Mutating a minibinder against a periplasmic heavy metal sensor

A phenylalanine on one of the target's helices is the hub of this site, flanked by arginines and a proline-rich loop. The target is a periplasmic heavy metal sensor from an unclassified Gemmatimonadota bacterium, possibly just one domain of it. All structures and outcomes here are predictions, not measurements.

Target sequence: MELLFRDITLTPAQQAKVDSIQAHYRSERPSFTPGTPPDSATRDKIRALFQRERDDLRAVLTPDQQKTFDRNVEEMRQRRPGGGS

Starting binder, a 64-residue minibinder with three helices: MPDLSPEARRRIRELAELVVRGEGALAYLKFQRLVSEGPFPGVTEDQLFDVWMDAVERVAARRA

Folding the sequences together gives this model.
């Protein structure tokens, strides 16, 4: 399974911040009625929240850890189906 | 409702479970990769996103 923190060892303090950030964005995400598609503005807001969460998670890391984090993100975005899952 | 393979539906549900557990940043990256891996004929990216968010709401309701 691909992970954002692959090859990164979080300290207990870093892990606590990561947990807090993840809980915050989970609670902040708007809900909507199942079966009713969100409008364009709501869809854009949810996308922005996911991106902000990634940025906040990155900010918890040391500069060296951030290099590894960015590599993990790039590998997830650039990989092709069936090649190296 | 878009016509998605059983495998695609399973994958979308797995991503929905990640969001509900609080791993939304990871889930969104995996969703973007899912979109890029293959075309879903007759299904737009926005439609896939909506199917995914619908799955998130259903998973969240079951775990509430």
């Amino acid at each position: 399974m691909e992970l954002l923190f692959r090859d990164i060892t979080l300290t207990p303090a870093q892990q606590a911040k990561v947990d807090s950030i993840q809980a915050h964005y989970r609670s902040e995400r708007p809900s909507f009625t199942p079966g009713t598609p969100p409008d364009s503005a709501t869809r854009d807001k949810i996308r922005a929240l996911f991106q902000r969460e990634r940025d906040d998670l990155r900010a918890v890391l040391t500069p060296d850890q951030q290099k590894t984090f960015d590599r993990n993100v790039e590998e997830m975005r650039q990989r092709r189906p069936g090649g190296g899952s | 409702m878009p016509d998605l393979s059983p495998e695609a539906r399973r994958r979308i549900r797995e991503l929905a479970e990640l969001v509900v557990r609080g791993e939304g940043a990871l889930a969104y990256l995996k969703f973007q990769r899912l979109v890029s891996e293959g075309p879903f004929p007759g299904v737009t990216e926005d439609q896939l996103f909506d199917v995914w968010m619908d799955a998130v709401e259903r998973v969240a309701a079951r775990r509430a």

That phenylalanine is target F50, which the binder surrounds with V19, Y28, F49, W52 and M53. On one side, binder L26 and L29 meet target M76; on the other, binder D46 and D50 pair with target R43. Each mutant is compared with the parent, the leading design at that point. Mutations are always in the binder.

1. K30F with R33Y scores far below the parent. Both helix 2 residues only graze the target beforehand, K30 at E2 and R33 at M76. The mutant has no reliable placement, and such faint contacts do not explain why. Trading positive charges for aromatic rings near an acidic residue may contribute.

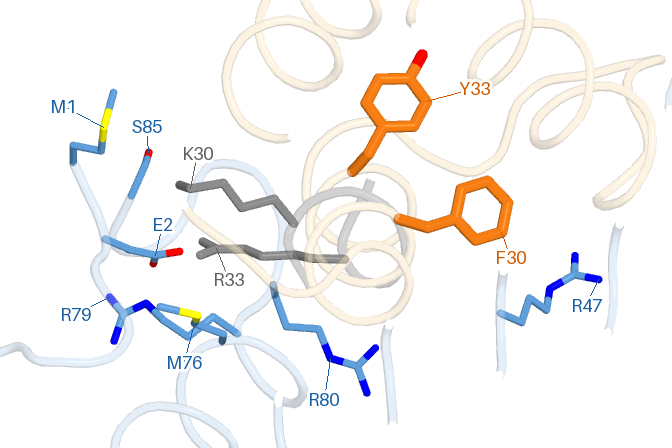
K30F and R33Y overlaid on the parent's pose near target E2 and M76, with old side chains gray, new ones orange and target residues blue. These views use one predicted model apiece and draw its polar contacts as dashes; the discussion ignores those that don't recur across predictions.

2. E7R, L29I and E37Y together score above the parent. On helix 2, Y37 reaches a stretch that E37 never steadily touched, lying against target Q78 through P81 and hydrogen-bonding to the Q78 backbone. I29 keeps target R54, V73 and M76 but lets go of R77, while R7 finds target G83. Binder R33 also gains a hydrogen bond to the M76 backbone. The tyrosine is an attractive explanation, though it is not isolated. All three mutations carry forward.

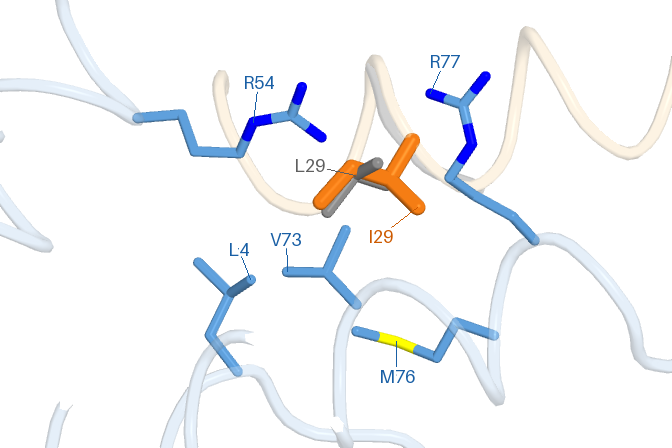
L29I among target L4, R54, V73, M76 and R77.

3. Y28E with M53Y is strongly disfavored by the calculation. E28 still touches target F50 and forms a salt bridge with R54, but loses the tyrosine's contact with R47. Y53 leaves F50, keeps I46 and reaches R29, F32 and the P30 backbone. The new polar contacts probably fail to repay the thinner nonpolar cover around target F50.

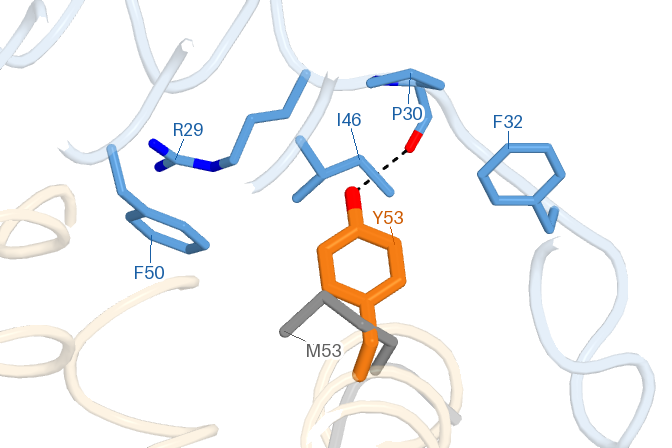
M53Y with target R29, P30, F32, I46 and F50.

4. G22K with L26Y lands far below the parent, and no dependable pose emerges. Binder G22 sits in a loop, just brushing target Q22, R26 and E53, while L26 rests on target L4 and M76. Lysine may strain a turn suited to glycine, or tyrosine may crowd the leucine's space.

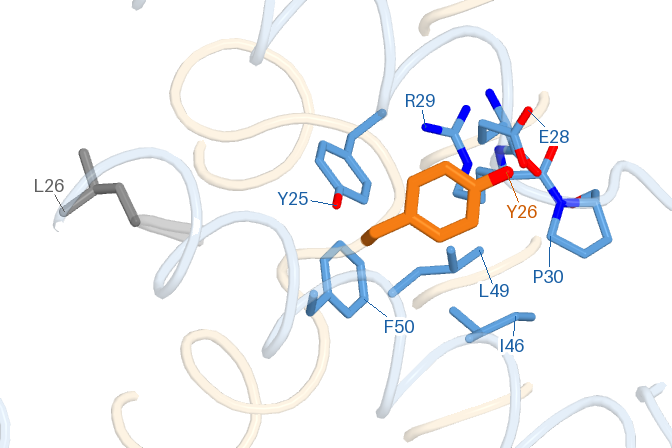
L26Y overlaid on the parent's pose, with target residues including R29, I46 and F50.

5. R11T, D50Q and E57W score well below the parent. T11 gives up the arginine's hydrogen bond to the target G82 backbone. Q50 reduces a salt bridge with target R43 to a neutral hydrogen bond and leaves P38. W57 bonds to the target F32 backbone but loses S31, and binder D54 and R58 release target G35 and P34. These scattered losses seem to outweigh the tryptophan's gain.

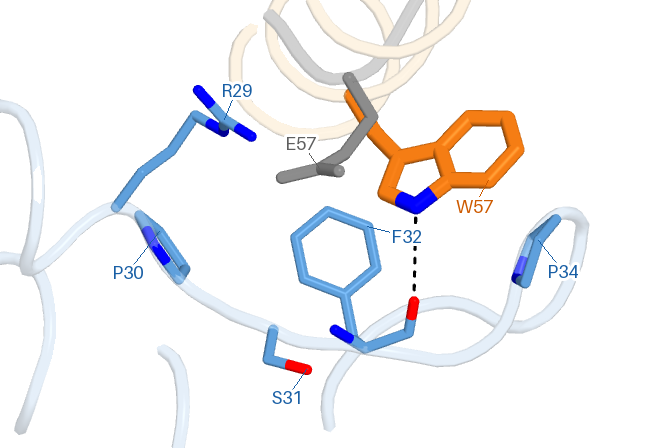
E57W beside target S31, F32 and P34.

6. With V19I and L26G, the design falls far below the parent and cannot be placed with confidence. V19 on helix 1 lies against target R29 and F50, where an extra carbon may not fit. Glycine at 26 removes the side chain that meets target L4 and M76, and it tends to destabilize helices. Either could be responsible.

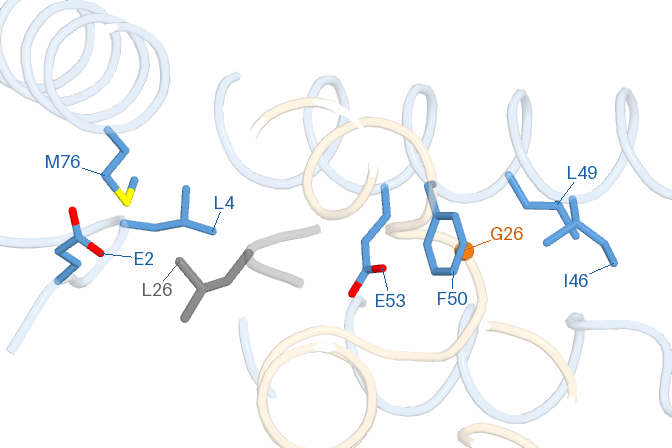
L26G overlaid on the parent's pose, with target residues including L4 and M76.

7. K30E with D46E is disfavored by the calculation. In the parent, K30 forms a salt bridge with target E2; reversing its charge ends that pairing and leaves it against M76. D46 bridges target R43 and R47, whereas E46 hardly reaches either, suggesting that length matters as well as charge. A new bridge from binder E57 to target R29 does not make up the difference.

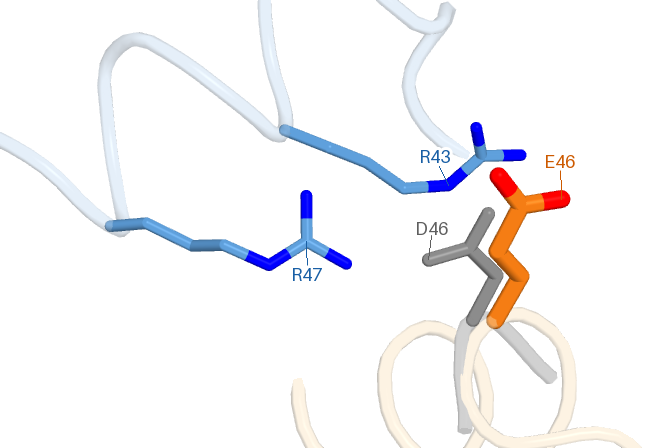
D46E beside target R43 and R47.

8. K30V, R33Y and F49Y together score far below the parent, with no trustworthy pose. Here K30 and R33 both pair with target E2, and R33 also meets P81 and the M76 backbone. Valine and tyrosine cannot supply that charge. The third mutation adds a hydroxyl to a ring nestled among target R43, I46, R47 and F50, so the cause remains ambiguous.

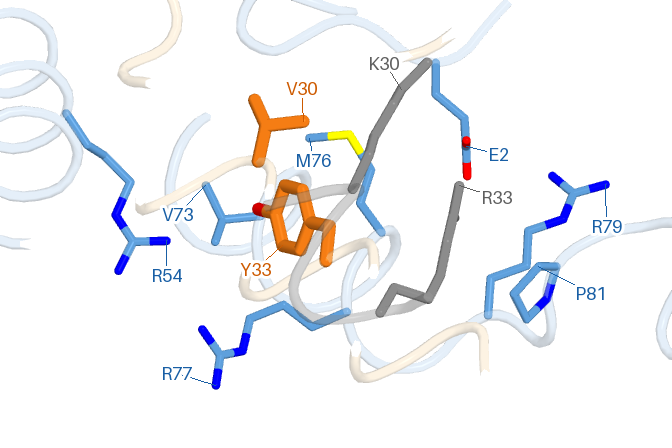
K30V and R33Y overlaid on the parent's pose near target E2, M76 and P81.

9. For L26P with E57P, the calculation comes out far below the parent. P26 touches target M1 and L4 but loses M76, and P57 keeps target F32 and P34 but loses S31. Binder Y37 also slips from target Q78, R80 and P81. Proline cannot donate a backbone hydrogen bond, so distortion of helices 2 and 3 is plausible.

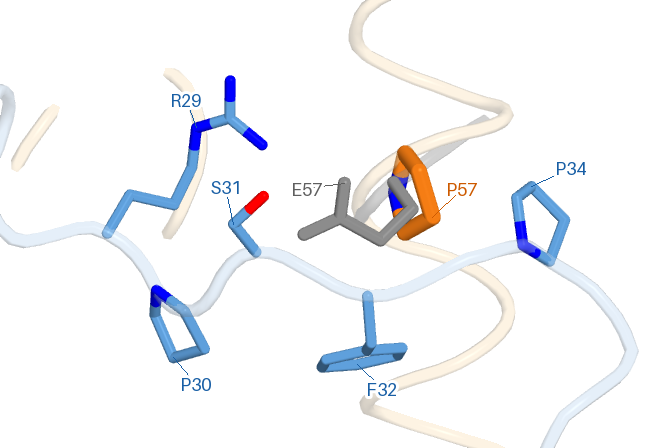
E57P beside target S31, F32 and P34.

10. R7A with L26A is heavily disfavored. A7 no longer reaches target G83, and A26 keeps L4 but falls short of M76. Binder R33 moves its backbone-directed hydrogen bond from target M76 to Q78, while Y37 loses Q78. Alanine suits helices, so this hints that the leucine's bulk matters, although the loss of R7 clouds that reading.

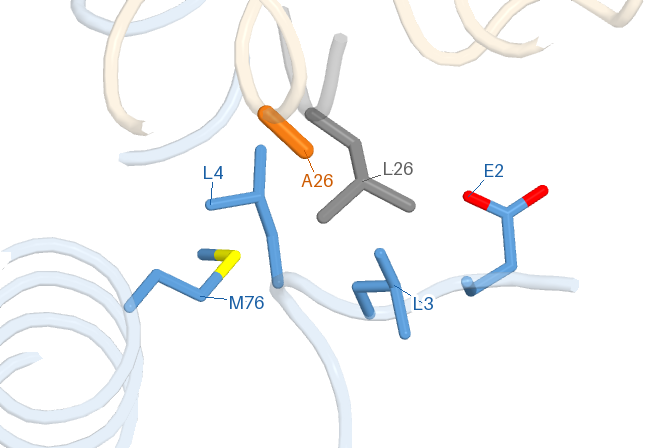
L26A with target E2, L3, L4 and M76.

11. F49Y, M53L and R58K score far below the parent. Y49 hydrogen-bonds to the backbone of target R43 and R47 but leaves I46 and F50. L53 also abandons F50, touching R43 and I46 instead, and K58 loses target P34. The whole binder shifts, costing contacts with target P38 and P81. The new hydrogen bonds may come at the price of a poorer overall fit.

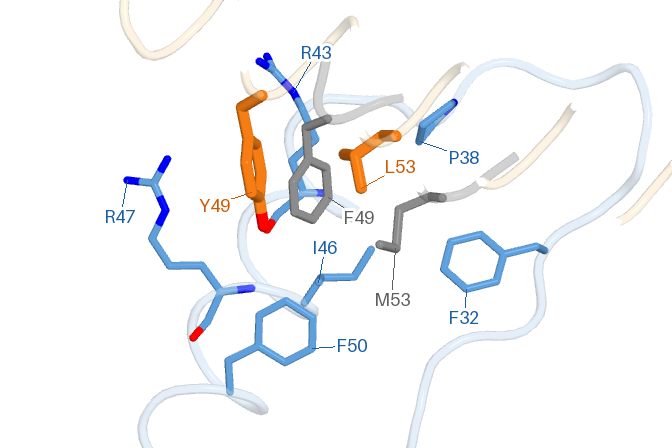
F49Y and M53L near target R43, I46, R47 and F50.

12. F49Y with R58K, leaving M53 in place, scores far below the parent too. M53L is therefore not needed for a large drop. K58 retains target P34, while Y49 keeps R43, I46 and R47 but loses F50, and binder E57 gains a bridge to target R29. These modest changes hardly explain the outcome, though a hydroxyl may be unwelcome beside nonpolar I46.

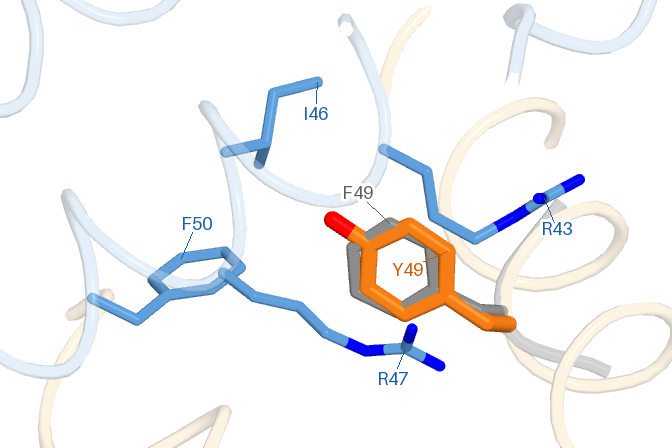
F49Y among target R43, I46, R47 and F50.

13. The calculation strongly disfavors R7F, K30I and F49N, and finds no convincing pose. The mutations replace the arginine at target G83, remove a charge paired with E2, and put a small polar amide where a ring met I46 and F50. The last two look chemically costly, but their effects cannot be separated.

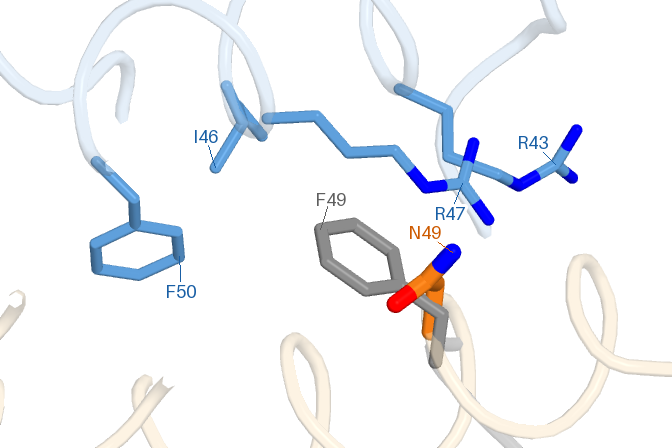
F49N overlaid on the parent's pose near target R43, I46, R47 and F50.

14. F49L with D54W is favored over the parent. On helix 3, D54 offered a hydrogen bond to the target G35 backbone; W54 spreads across P34 through P37 and bonds to the backbones of T33 and T36. A broad ring is a natural partner for a proline-rich loop. Binder V56 gains target R29, while D50 loses P37. L49 keeps target R43, I46 and R47 and, like Y49, loses F50, so that loss alone probably does not explain the tyrosine mutants. Both mutations carry forward, with the credit undivided.

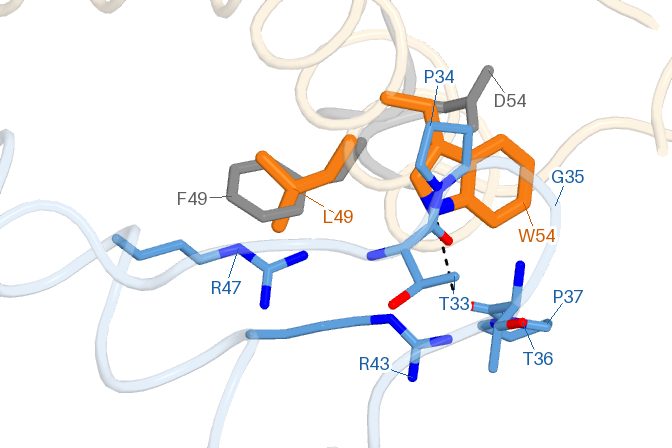
D54W and F49L with target T33 through P37, R43 and R47.

15. Q32E, R33M and V56G score far below the new parent and yield no settled pose. Q32 only skims target R54 and R77, so its contacts say little. Methionine cannot reproduce R33's salt bridge with target E2 or its hydrogen bond to the M76 backbone. Glycine removes the side chain touching target R29 and may loosen helix 3.

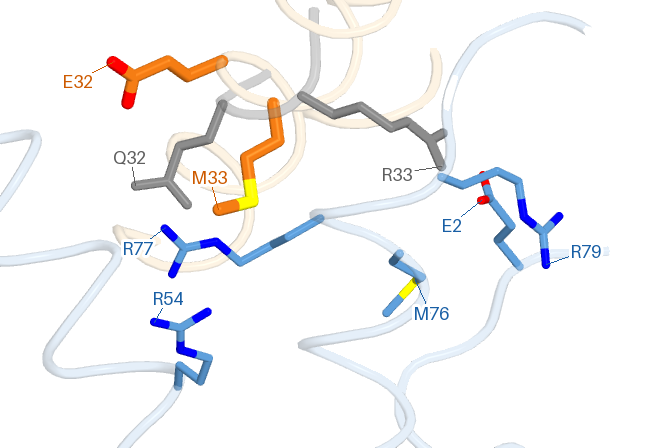
Q32E and R33M overlaid on the parent's pose near target E2, R54, M76 and R77.

16. V20K, R33K and D46E together are sharply disfavored, leaving the pose uncertain. V20 has only a glancing contact with target R26, whose charge could repel a lysine. K33 stays positive but lacks arginine's branched tip, which may be what serves target E2 and M76 at once. E46 repeats the lengthening that accompanied lost salt bridges in mutant 7.

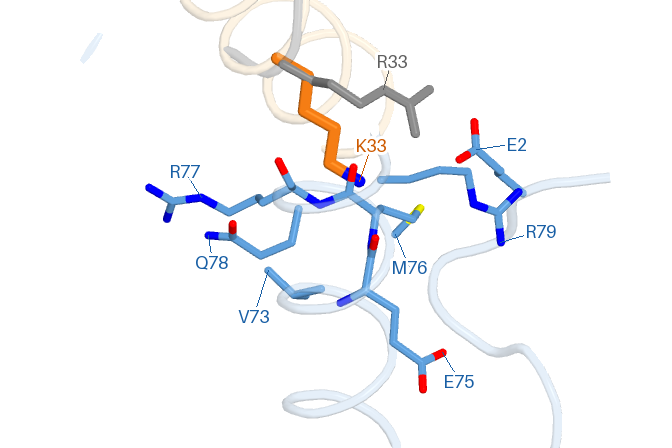
R33K overlaid on the parent's pose near target E2, M76 and R79.

The best design overall is mutant 14, carrying E7R, L29I, E37Y, F49L and D54W. It scores far above the start, and its predicted interface is confident.

Final sequence: MPDLSPRARRRIRELAELVVRGEGALAYIKFQRLVSYGPFPGVTEDQLLDVWMWAVERVAARRA

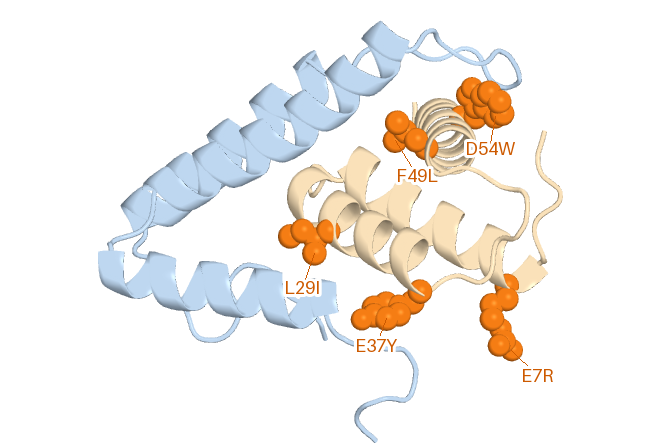
The final complex, with the target pale blue, the binder pale orange and side chains that differ from the start as orange spheres.

The predictions favor a nonpolar center: binder V19, Y28, W52 and M53 around target F50, L49 against target I46, and L26 and I29 at target M76. They favor matched charges beside it, with aspartates at binder 46 and 50 facing target R43, the first also reaching R47, and K30 and R33 facing target E2. At the edges, they favor broad aromatic side chains, Y37 along target Q78 through P81 and W54 on target P34 through P37.

Designs score lower when they replace L26 or R33, remove the positive charge at 30, lengthen D46, put a polar group at 49, or introduce glycine or proline into the contacting helices. Every mutant combines mutations, so these are patterns in the predictions rather than established effects of single residues.